# Mutating a nanobody against Veg protein

The starting design is a nanobody that meets Veg protein, from Actinomycetota, mostly through its CDR3 loop, with help from CDR1, CDR2 and the framework. All structures and binding effects here are computational predictions, not measurements.

Target sequence: MKVNVLQRIREDLKECLGEKLKVRANKGRKVVVENMAVLEETYPHVFVVRVDAKTAPGQRISYSYTDIITKTVELSKPDSEEDMFVWLSS

Starting nanobody: QVQLQESGGGLVQPGGSLRLSCAASGSISSVRSMGWYRQTPGNQRELVATITSDGDTTYADSLKGRFTISRENAENTVYLQMNSLKPEDTAIYYCKYLMRDRDGGPKGYWGQGTQVTVSS

Here is the predicted structure of the unmutated complex.
């Protein structure tokens, strides 16, 4: 049984509970939305952020951990633009 | 190993002030952020404030204007000044340092927590 990349992503996100993150989400058709959000919860298959978006302060959005692997959502530090999952690219 | 030690908690009346301190010792390197979190029974820890290594601060919206996070540049110490305290601020307050582990992933270190009680 292989320990998969999804479990590592979940574990890393648990370390970042309560941290503010820049969330870049690919909505398709070349539409990319970028928001600052706080990581509020992690569940076995999804994680939940609370967004500081102009349109809906306090909105909660969930993403799957697979979305990180596929780059459908990218998480970075708010102060450096560095991807949180540097180890994934190597 | 990284070890965090909080101090400054206690009992205070509504409207009062407390200053929390968190000193880090051990193998302190590659600190990305420091912060304060709080927890009430039956709930997950919630963000109070963070400060990055570059000095950028973030506060929970509900606490804006009452709490101030700061750090001592050379001492690996982070502070939380809490003013105008309310009964709903009663919680265990934890400090957290977020560092980078050896392969570039995040690693958080937590203090043991300090009780803050706001009661008349």
């Amino acid at each position: 049984m292989k320990v998969n990349v999804l479990q590592r992503i979940r574990e890393d996100l648990k370390e970042c509970l309560g941290e503010k993150l820049k969330v870049r989400a690919n909505k398709g058709r070349k539409v990319v939305v970028e928001n600052m959000a706080v990581l509020e919860e992690t569940y076995p298959h999804v994680f939940v952020v609370r967004v500081d978006a102009k349109t809906a302060p306090g909105q909660r959005i969930s993403y799957s951990y697979t979305d990180i692997i596929t780059k459908t959502v990218e998480l970075s530090k708010p102060d450096s633009e560095e991807d949180m999952f540097v180890w994934l690219s190597s | 190993q990284v070890q965090l030690q909080e101090s400054g908690g206690g009992l205070v009346q509504p409207g009062g002030s407390l200053r929390l301190s968190c000193a880090a010792s051990g193998s302190i390197s590659s600190v990305r952020s420091m912060g304060w979190y709080r927890q009430t029974p039956g709930n997950q820890r919630e963000l109070v404030a963070t400060i990055t290594s570059d000095g950028d601060t973030t506060y929970a919206d509900s606490l804006k204007g009452r709490f101030t996070i700061s750090r001592e540049n050379a001492e690996n110490t982070v502070y939380l000044q809490m003013n105008s305290l309310k009964p709903e601020d009663t919680a265990i307050y934890y400090c957290k340092y977020l560092m980078r582990d050896r392969d570039g992933g995040p690693k958080g270190y937590w203090g043991q927590g300090t009780q803050v009680t706001v009661s008349s």

Residues are numbered sequentially along each chain, not by an antibody scheme. CDR3 lies along the target helix carrying Arg8, Asp12, Glu15 and Cys16. The nanobody's Ser33, Tyr37, Lys96 and Leu98 surround target Glu19 on the following strand, while its Arg32, Asp54 and Arg100 face the target loop containing Lys77, Asp79 and Glu82.

Each mutant is compared with the parent sequence, the best design so far, and only an improvement is carried forward.

## Asp54Glu, Arg100Gln and Gly105Ser

What do one CDR2 and two CDR3 mutations do? The predicted effect is positive, and this mutant becomes the parent sequence. Asp54 sat near the like-charged target Asp79, which the longer Glu54 packs against. Gln100 gives up arginine's salt bridge to target Glu82 but replaces repulsion from target Lys77 with a hydrogen bond. Where glycine only grazed the helix, Ser105 hydrogen-bonds to target Arg8 and Asp12. Any of the three could contribute.

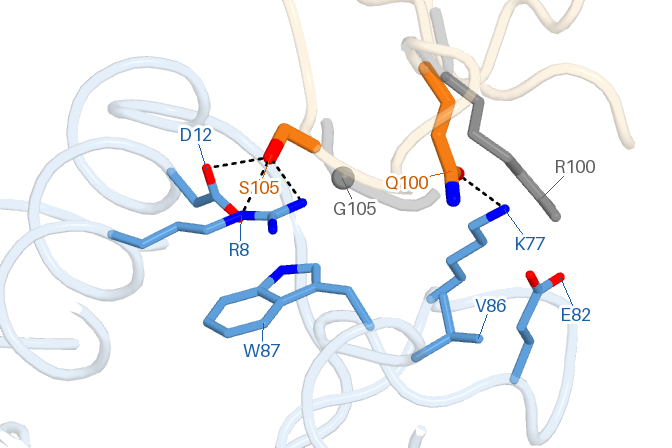
Gly105Ser and Arg100Gln near target Arg8, Asp12, Lys77 and Glu82, with old side chains gray, new ones orange and target residues blue. Throughout, dashed lines are the polar contacts of just the one model drawn; the text goes by what most predictions agree on, which may be fewer bonds.

## Arg32Leu and Pro106Leu

How do leucines fare in CDR1 and CDR3? The predicted effect is neutral. Leu32 removes a positive charge beside target Lys77 but loses arginine's packing there. Proline lay against target Asp12, Glu15 and Cys16, whereas Leu106 concentrates on Asp12 and adds a backbone hydrogen bond. The nanobody's Gln100 also loses its hydrogen bond, so gains and losses may cancel.

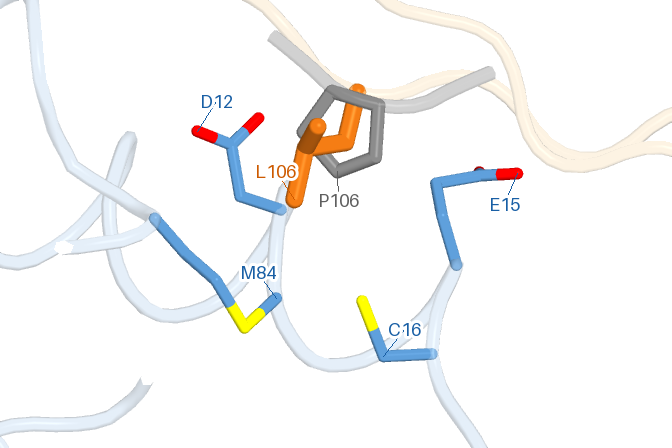
Pro106Leu beside target Asp12, Glu15, Cys16 and Met84.

## Pro106Arg and Gly108Tyr

What about larger CDR3 side chains along the helix? The predicted effect is strongly negative, leaving no reliable model of the complex. Pro106 packed on the helix, and Gly108 made a backbone hydrogen bond to target Glu15. Crowding is plausible, though there are no trustworthy new contacts to check.

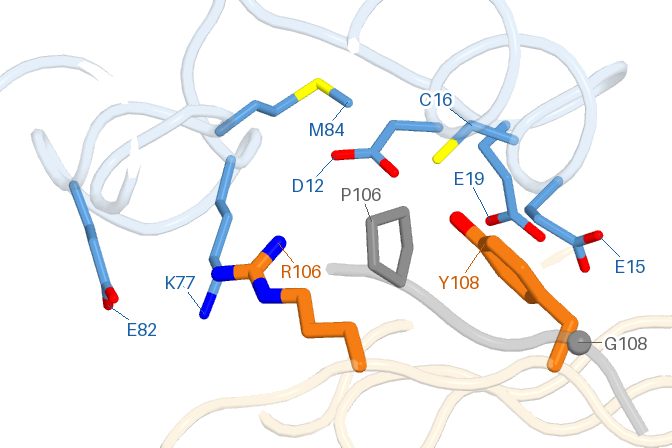
Pro106Arg and Gly108Tyr overlaid on the parent's pose, near target Asp12, Glu15 and Cys16.

## Arg32Ile and Glu54Tyr

What happens when CDR1 and CDR2 each lose a charge? This pair has a large negative predicted effect, and its placement is uncertain. Arg32 rested on target Lys77 and Glu54 on target Asp79. Tyrosine's ring may fit that loop poorly, but the mutations cannot be separated here.

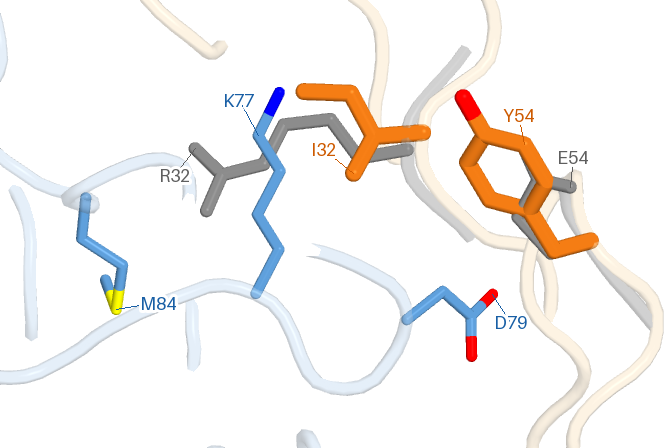
Arg32Ile and Glu54Tyr overlaid on the parent's pose, near target Lys77 and Asp79.

## Arg32Gly, Thr57Asp and Leu98Val

How does a mutation in every CDR play out? The prediction is sharply negative, with no dependable pose. Glycine and valine may strip away packing, on target Lys77 and on target Glu15 and Glu19 respectively. Thr57 only brushed target Lys20.

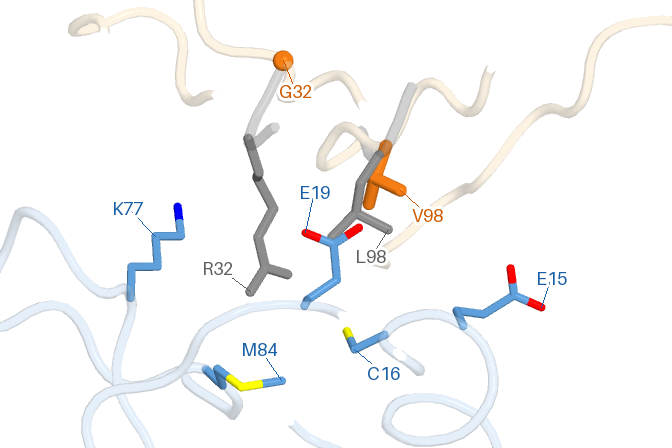
Arg32Gly and Leu98Val overlaid on the parent's pose, near target Glu15, Glu19 and Lys77.

## Arg32Lys, Asp103Trp and Lys107Ser

And lysine in CDR1, with tryptophan and serine in CDR3? The predicted effect is very negative, and the binding mode is unresolved. Lys32 keeps a positive charge where arginine faced target Lys77, and tryptophan cannot form Asp103's salt bridge to target Arg8. Lys107 hardly reached target Glu15.

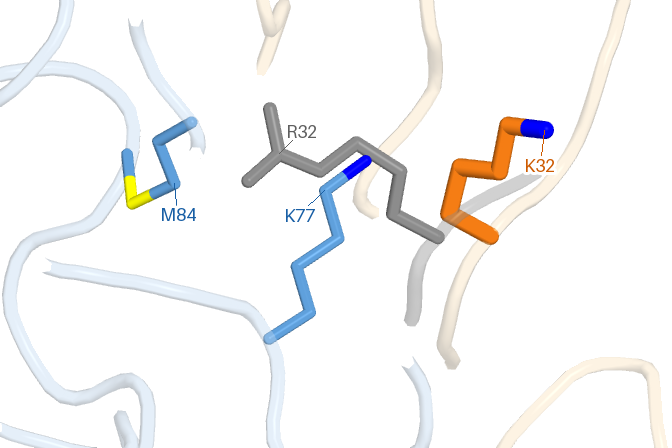
Arg32Lys beside target Lys77 and Met84.

## Asp103Ser and Gly108Ala

What do two small CDR3 residues bring? Their predicted effect is positive, giving a new parent sequence. Ser103 exchanges the salt bridge to target Arg8 for a hydrogen bond and keeps the backbone one. Ala108 preserves glycine's backbone bond to target Glu15. The contacts do not clearly explain the gain, though alanine may stiffen the loop.

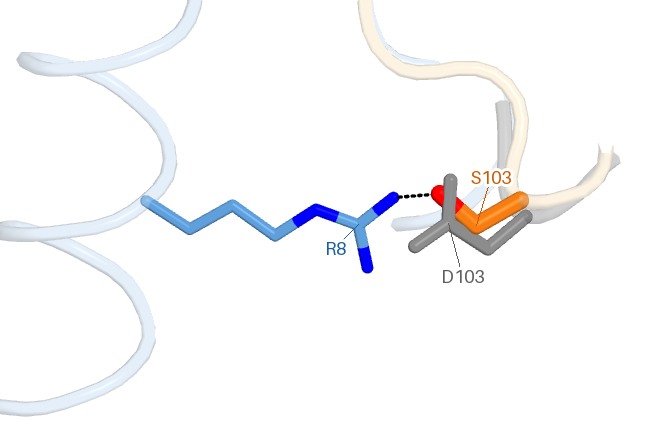
Asp103Ser beside target Arg8.

## Gln100Arg and Pro106Leu

What if arginine returns to CDR3, alongside leucine? The predicted effect is essentially nil. Arg100 trades the hydrogen bond to target Lys77 for a salt bridge to Glu82, a hydrogen bond to the Met84 backbone and packing on Val86. Leu106 keeps only target Cys16 among proline's partners, which may offset those gains.

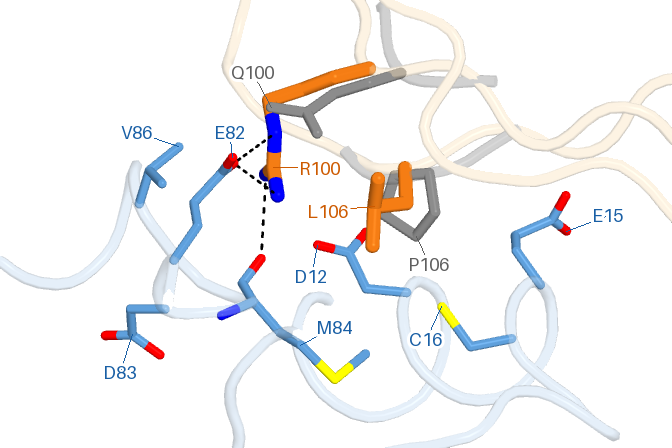
Gln100Arg and Pro106Leu near target Cys16, Glu82, Met84 and Val86.

## Arg32Glu, Thr57Tyr and Lys96Leu

Where do these mutations across all three CDRs lead? To a strongly negative predicted effect, without a credible pose. Glu32 could in principle attract target Lys77, and Thr57 had little contact to lose. However, leucine can make neither Lys96's salt bridge to target Glu19 nor its hydrogen bonds to the Glu15 and Leu17 backbones, making it a likely suspect.

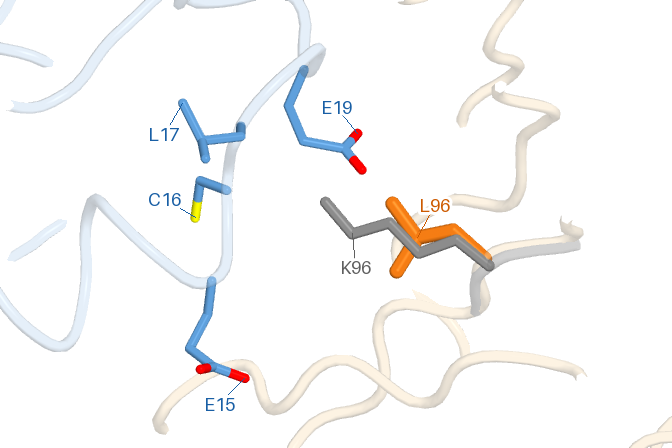
Lys96Leu overlaid on the parent's pose, near target Glu15, Leu17 and Glu19.

## Thr50Trp, Glu54Lys and Ala108Tyr

How do two aromatics and a charge reversal fare? The predicted effect is heavily negative, and no clear complex emerges. Lys54 would complement target Asp79, but the rings may need too much room: Thr50 skimmed target Gly18 and Glu19, and Ala108's backbone bonded to target Glu15.

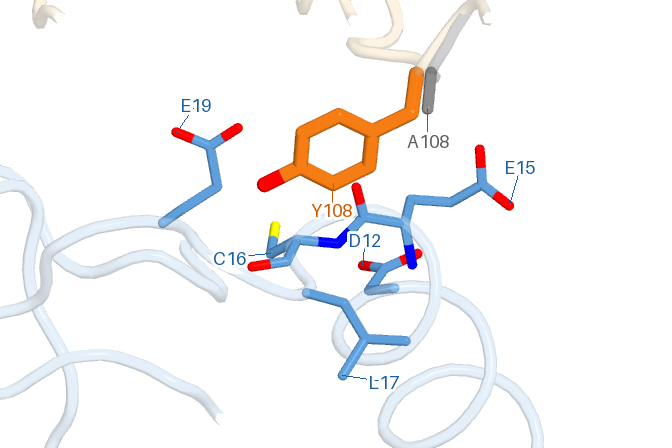
Ala108Tyr overlaid on the parent's pose, near target Glu15, Cys16 and Leu17.

## Asp56Glu and Ala108Met

What about longer, flexible side chains in CDR2 and CDR3? The prediction turns steeply negative, with the pose in doubt. Glu56 retains the negative charge that sat near target Asp79. Methionine may be too long for alanine's place against target Glu15.

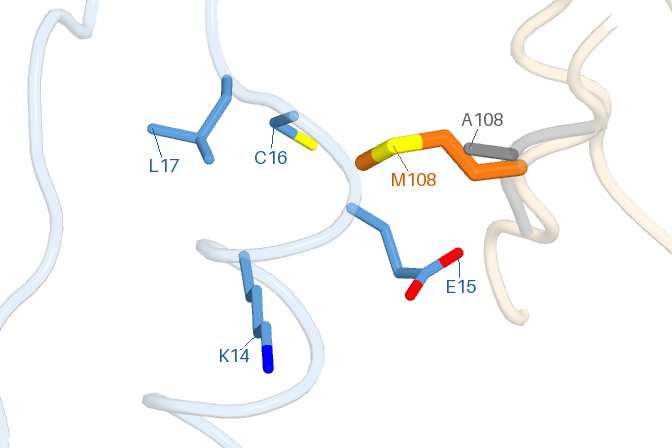
Ala108Met overlaid on the parent's pose, near target Lys14, Glu15 and Cys16.

## Asp56Thr, Ser103Ala and Pro106Glu

What follows from removing a CDR2 acid, adding one in CDR3 and dropping a hydroxyl? A large negative predicted effect, with no convincing placement. Thr56 removes a like charge near target Asp79, but Ala103 lacks serine's hydroxyl for target Arg8. Glu106 may also be repelled by target Asp12 and Glu15, where proline packed.

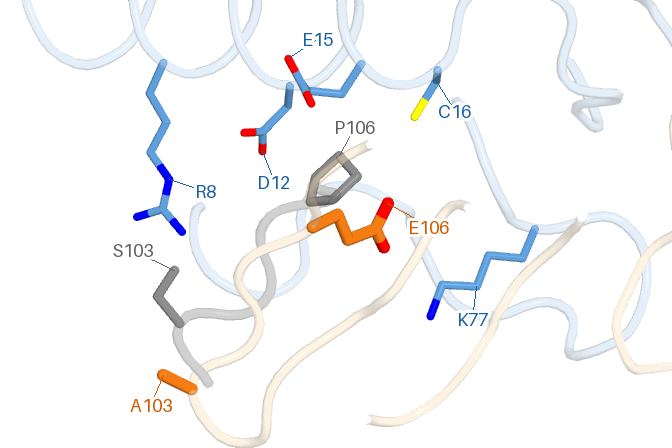
Ser103Ala and Pro106Glu overlaid on the parent's pose, near target Arg8, Asp12 and Glu15.

## Ser33Gly and Leu98Glu

How do mutations around target Glu19 turn out? The predicted effect is markedly negative, and the model cannot settle on a pose. Glycine removes the hydroxyl of CDR1's Ser33, which hydrogen-bonded to that glutamate. Glu98 puts an acid where leucine packed on target Glu15 and Glu19, probably causing repulsion.

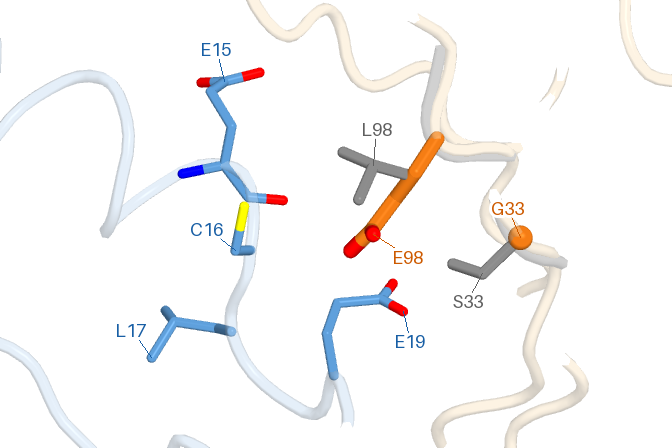
Ser33Gly and Leu98Glu overlaid on the parent's pose, near target Glu15 and Glu19.

## Ser33Phe and Gly104Ala

What about phenylalanine in CDR1 and alanine in CDR3? Here the predicted effect is strongly negative, with no trustworthy pose. Phenylalanine cannot supply serine's hydrogen bond to target Glu19. Gly104 scarcely met target Arg8, Met84 and Trp87, although its flexibility could matter.

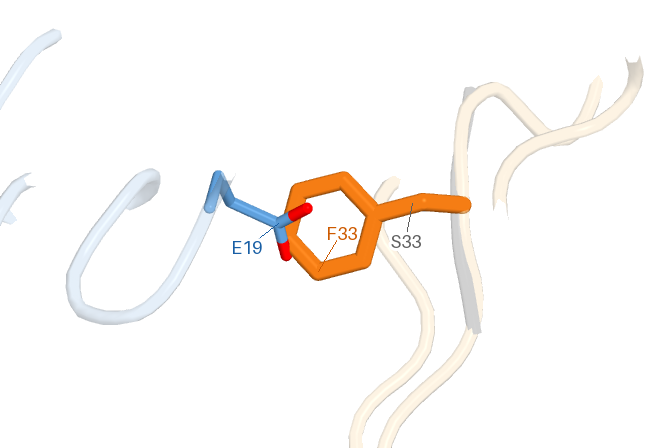
Ser33Phe overlaid on the parent's pose, beside target Glu19.

## Arg32Ile, Gln100Arg and Pro106Leu

What do these previously tried mutations do together? The predicted effect is strongly positive, and the mutant becomes the parent sequence. Ile32 packs on target Lys77 without arginine's like charge. Arg100 leaves Lys77 to engage target Glu82, Met84 and Val86. Leu106 replaces proline's helix contacts with packing on target Asp12 and Met84 and a backbone hydrogen bond to Asp12, although the nanobody's Ser105 loses its own bond to that residue.

The two CDR3 mutations alone were neutral on the same parent, so Arg32Ile makes the difference in this background. Its poor showing with Glu54Tyr suggests that the accompanying residues matter.

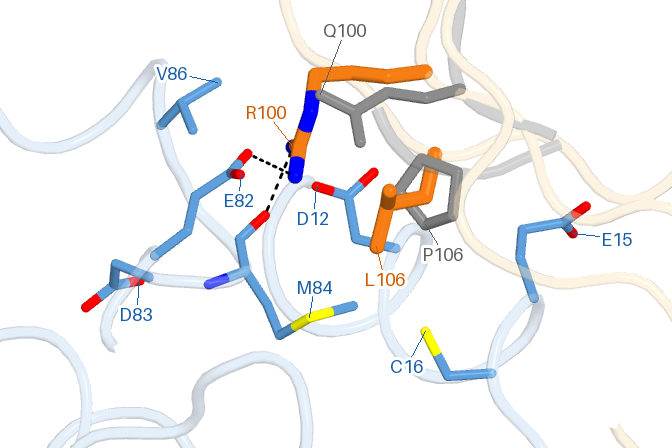
Gln100Arg and Pro106Leu near target Asp12, Glu82, Met84 and Val86.

## Ser53Arg, Arg100Pro and Leu106Phe

How do arginine in CDR2 and two rings in CDR3 behave? The predicted effect is negative, and the nanobody shifts. Pro100 loses all of arginine's contacts, and Arg53 finds no stable partner where serine grazed target Lys77. Phe106 leaves target Asp12 and Met84 for Cys16, Lys77, Pro78 and Asp79, apparently without making up the loss.

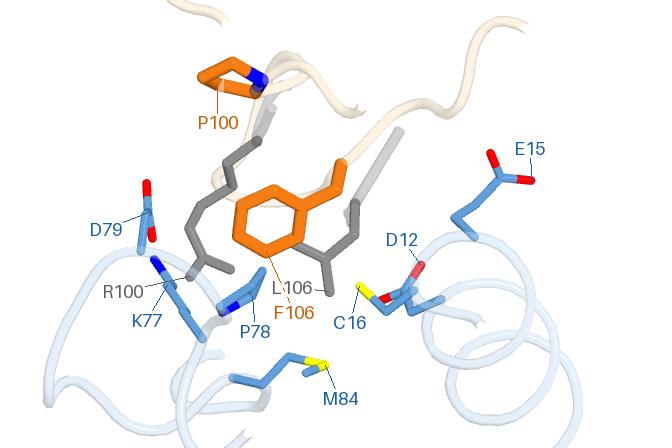
Arg100Pro and Leu106Phe near target Asp12, Cys16, Lys77, Asp79 and Met84.

## Leu98Val and Lys107Arg

What do two conservative CDR3 mutations change? Their predicted effect is negative. The shorter Val98 hardly reaches target Glu15 and Glu19, where leucine packed, and Arg107 stays as peripheral as lysine. The nanobody also loses Arg100's salt bridge and Leu106's packing on target Met84, suggesting that Leu98 helps seat the loop.

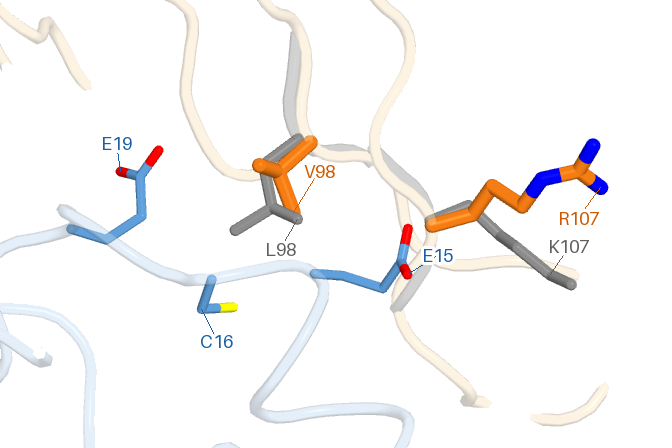
Leu98Val and Lys107Arg near target Glu15, Cys16 and Glu19.

## Ser103Phe and Leu106Asn

What if polar and hydrophobic character swap places in CDR3? The prediction comes out negative. Phe103 keeps only the backbone hydrogen bond to target Arg8. Asn106 adds hydrogen bonds to target Asp12 and the Met84 backbone but loses leucine's packing on Met84, and the nanobody's Ile32 leaves target Lys77. The new polar contacts seem not to compensate.

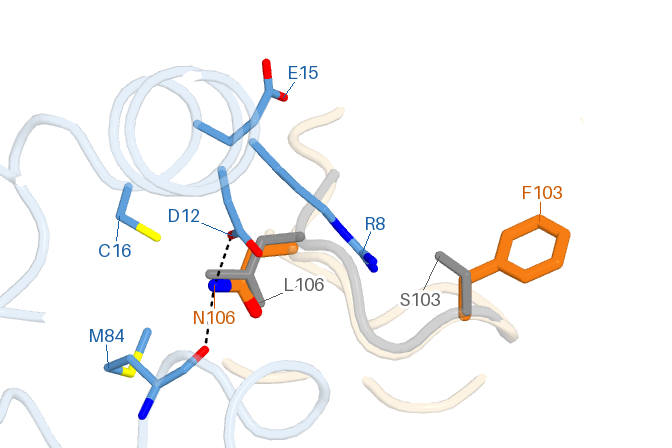
Ser103Phe and Leu106Asn near target Arg8, Asp12, Cys16 and Met84.

## Ser105Asn and Ala108Glu

How do an amide and an acid fare along the helix? The predicted effect is severely negative, with no reliable pose. Asparagine may disturb Ser105's hydrogen bond to target Arg8. Glu108 brings bulk and a like charge to target Glu15, against which alanine packed.

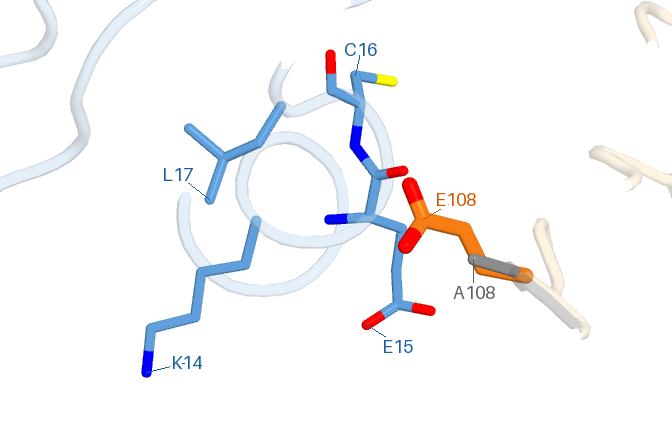
Ala108Glu overlaid on the parent's pose, near target Lys14, Glu15 and Cys16.

## What the target wants from a binder

The best design is the Arg32Ile, Gln100Arg and Pro106Leu mutant, with a confidently modelled interface and far better predicted binding than the start. Relative to the starting sequence it carries Arg32Ile, Asp54Glu, Asp103Ser, Gly105Ser, Pro106Leu and Gly108Ala, with position 100 back at arginine.

Final nanobody: QVQLQESGGGLVQPGGSLRLSCAASGSISSVISMGWYRQTPGNQRELVATITSEGDTTYADSLKGRFTISRENAENTVYLQMNSLKPEDTAIYYCKYLMRDRSGSLKAYWGQGTQVTVSS

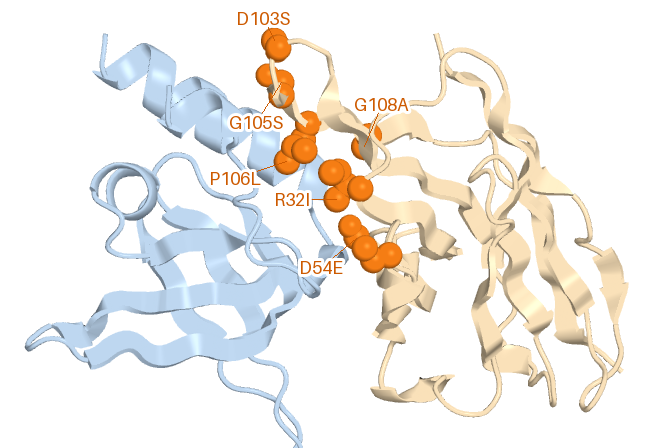
The final complex, with the target pale blue, the nanobody pale orange and side chains that differ from the start as orange spheres.

Around target Glu19, the predictions favor keeping the nanobody's Ser33 as a hydrogen-bond donor, Lys96 for the salt bridge and Leu98 for packing. Along the helix, they favor small polar residues at nanobody positions 103 and 105 for target Arg8, leucine at 106 against target Asp12 and Met84, and a tiny side chain at 108 beside target Glu15.

At the target's loop, they favor Ile32 against Lys77 combined with Arg100 reaching Glu82. The nanobody's Thr52, Glu54 and Asp56 meet target Asp79, and although both acids remain near a like charge, no mutant replacing them improves the prediction.

The predictions argue against bulk at nanobody position 108, acids facing target Asp12, Glu15 or Glu19, and removing the partners of Glu19. Because the mutations came in groups, these warnings are patterns across mutants rather than verdicts on single residues.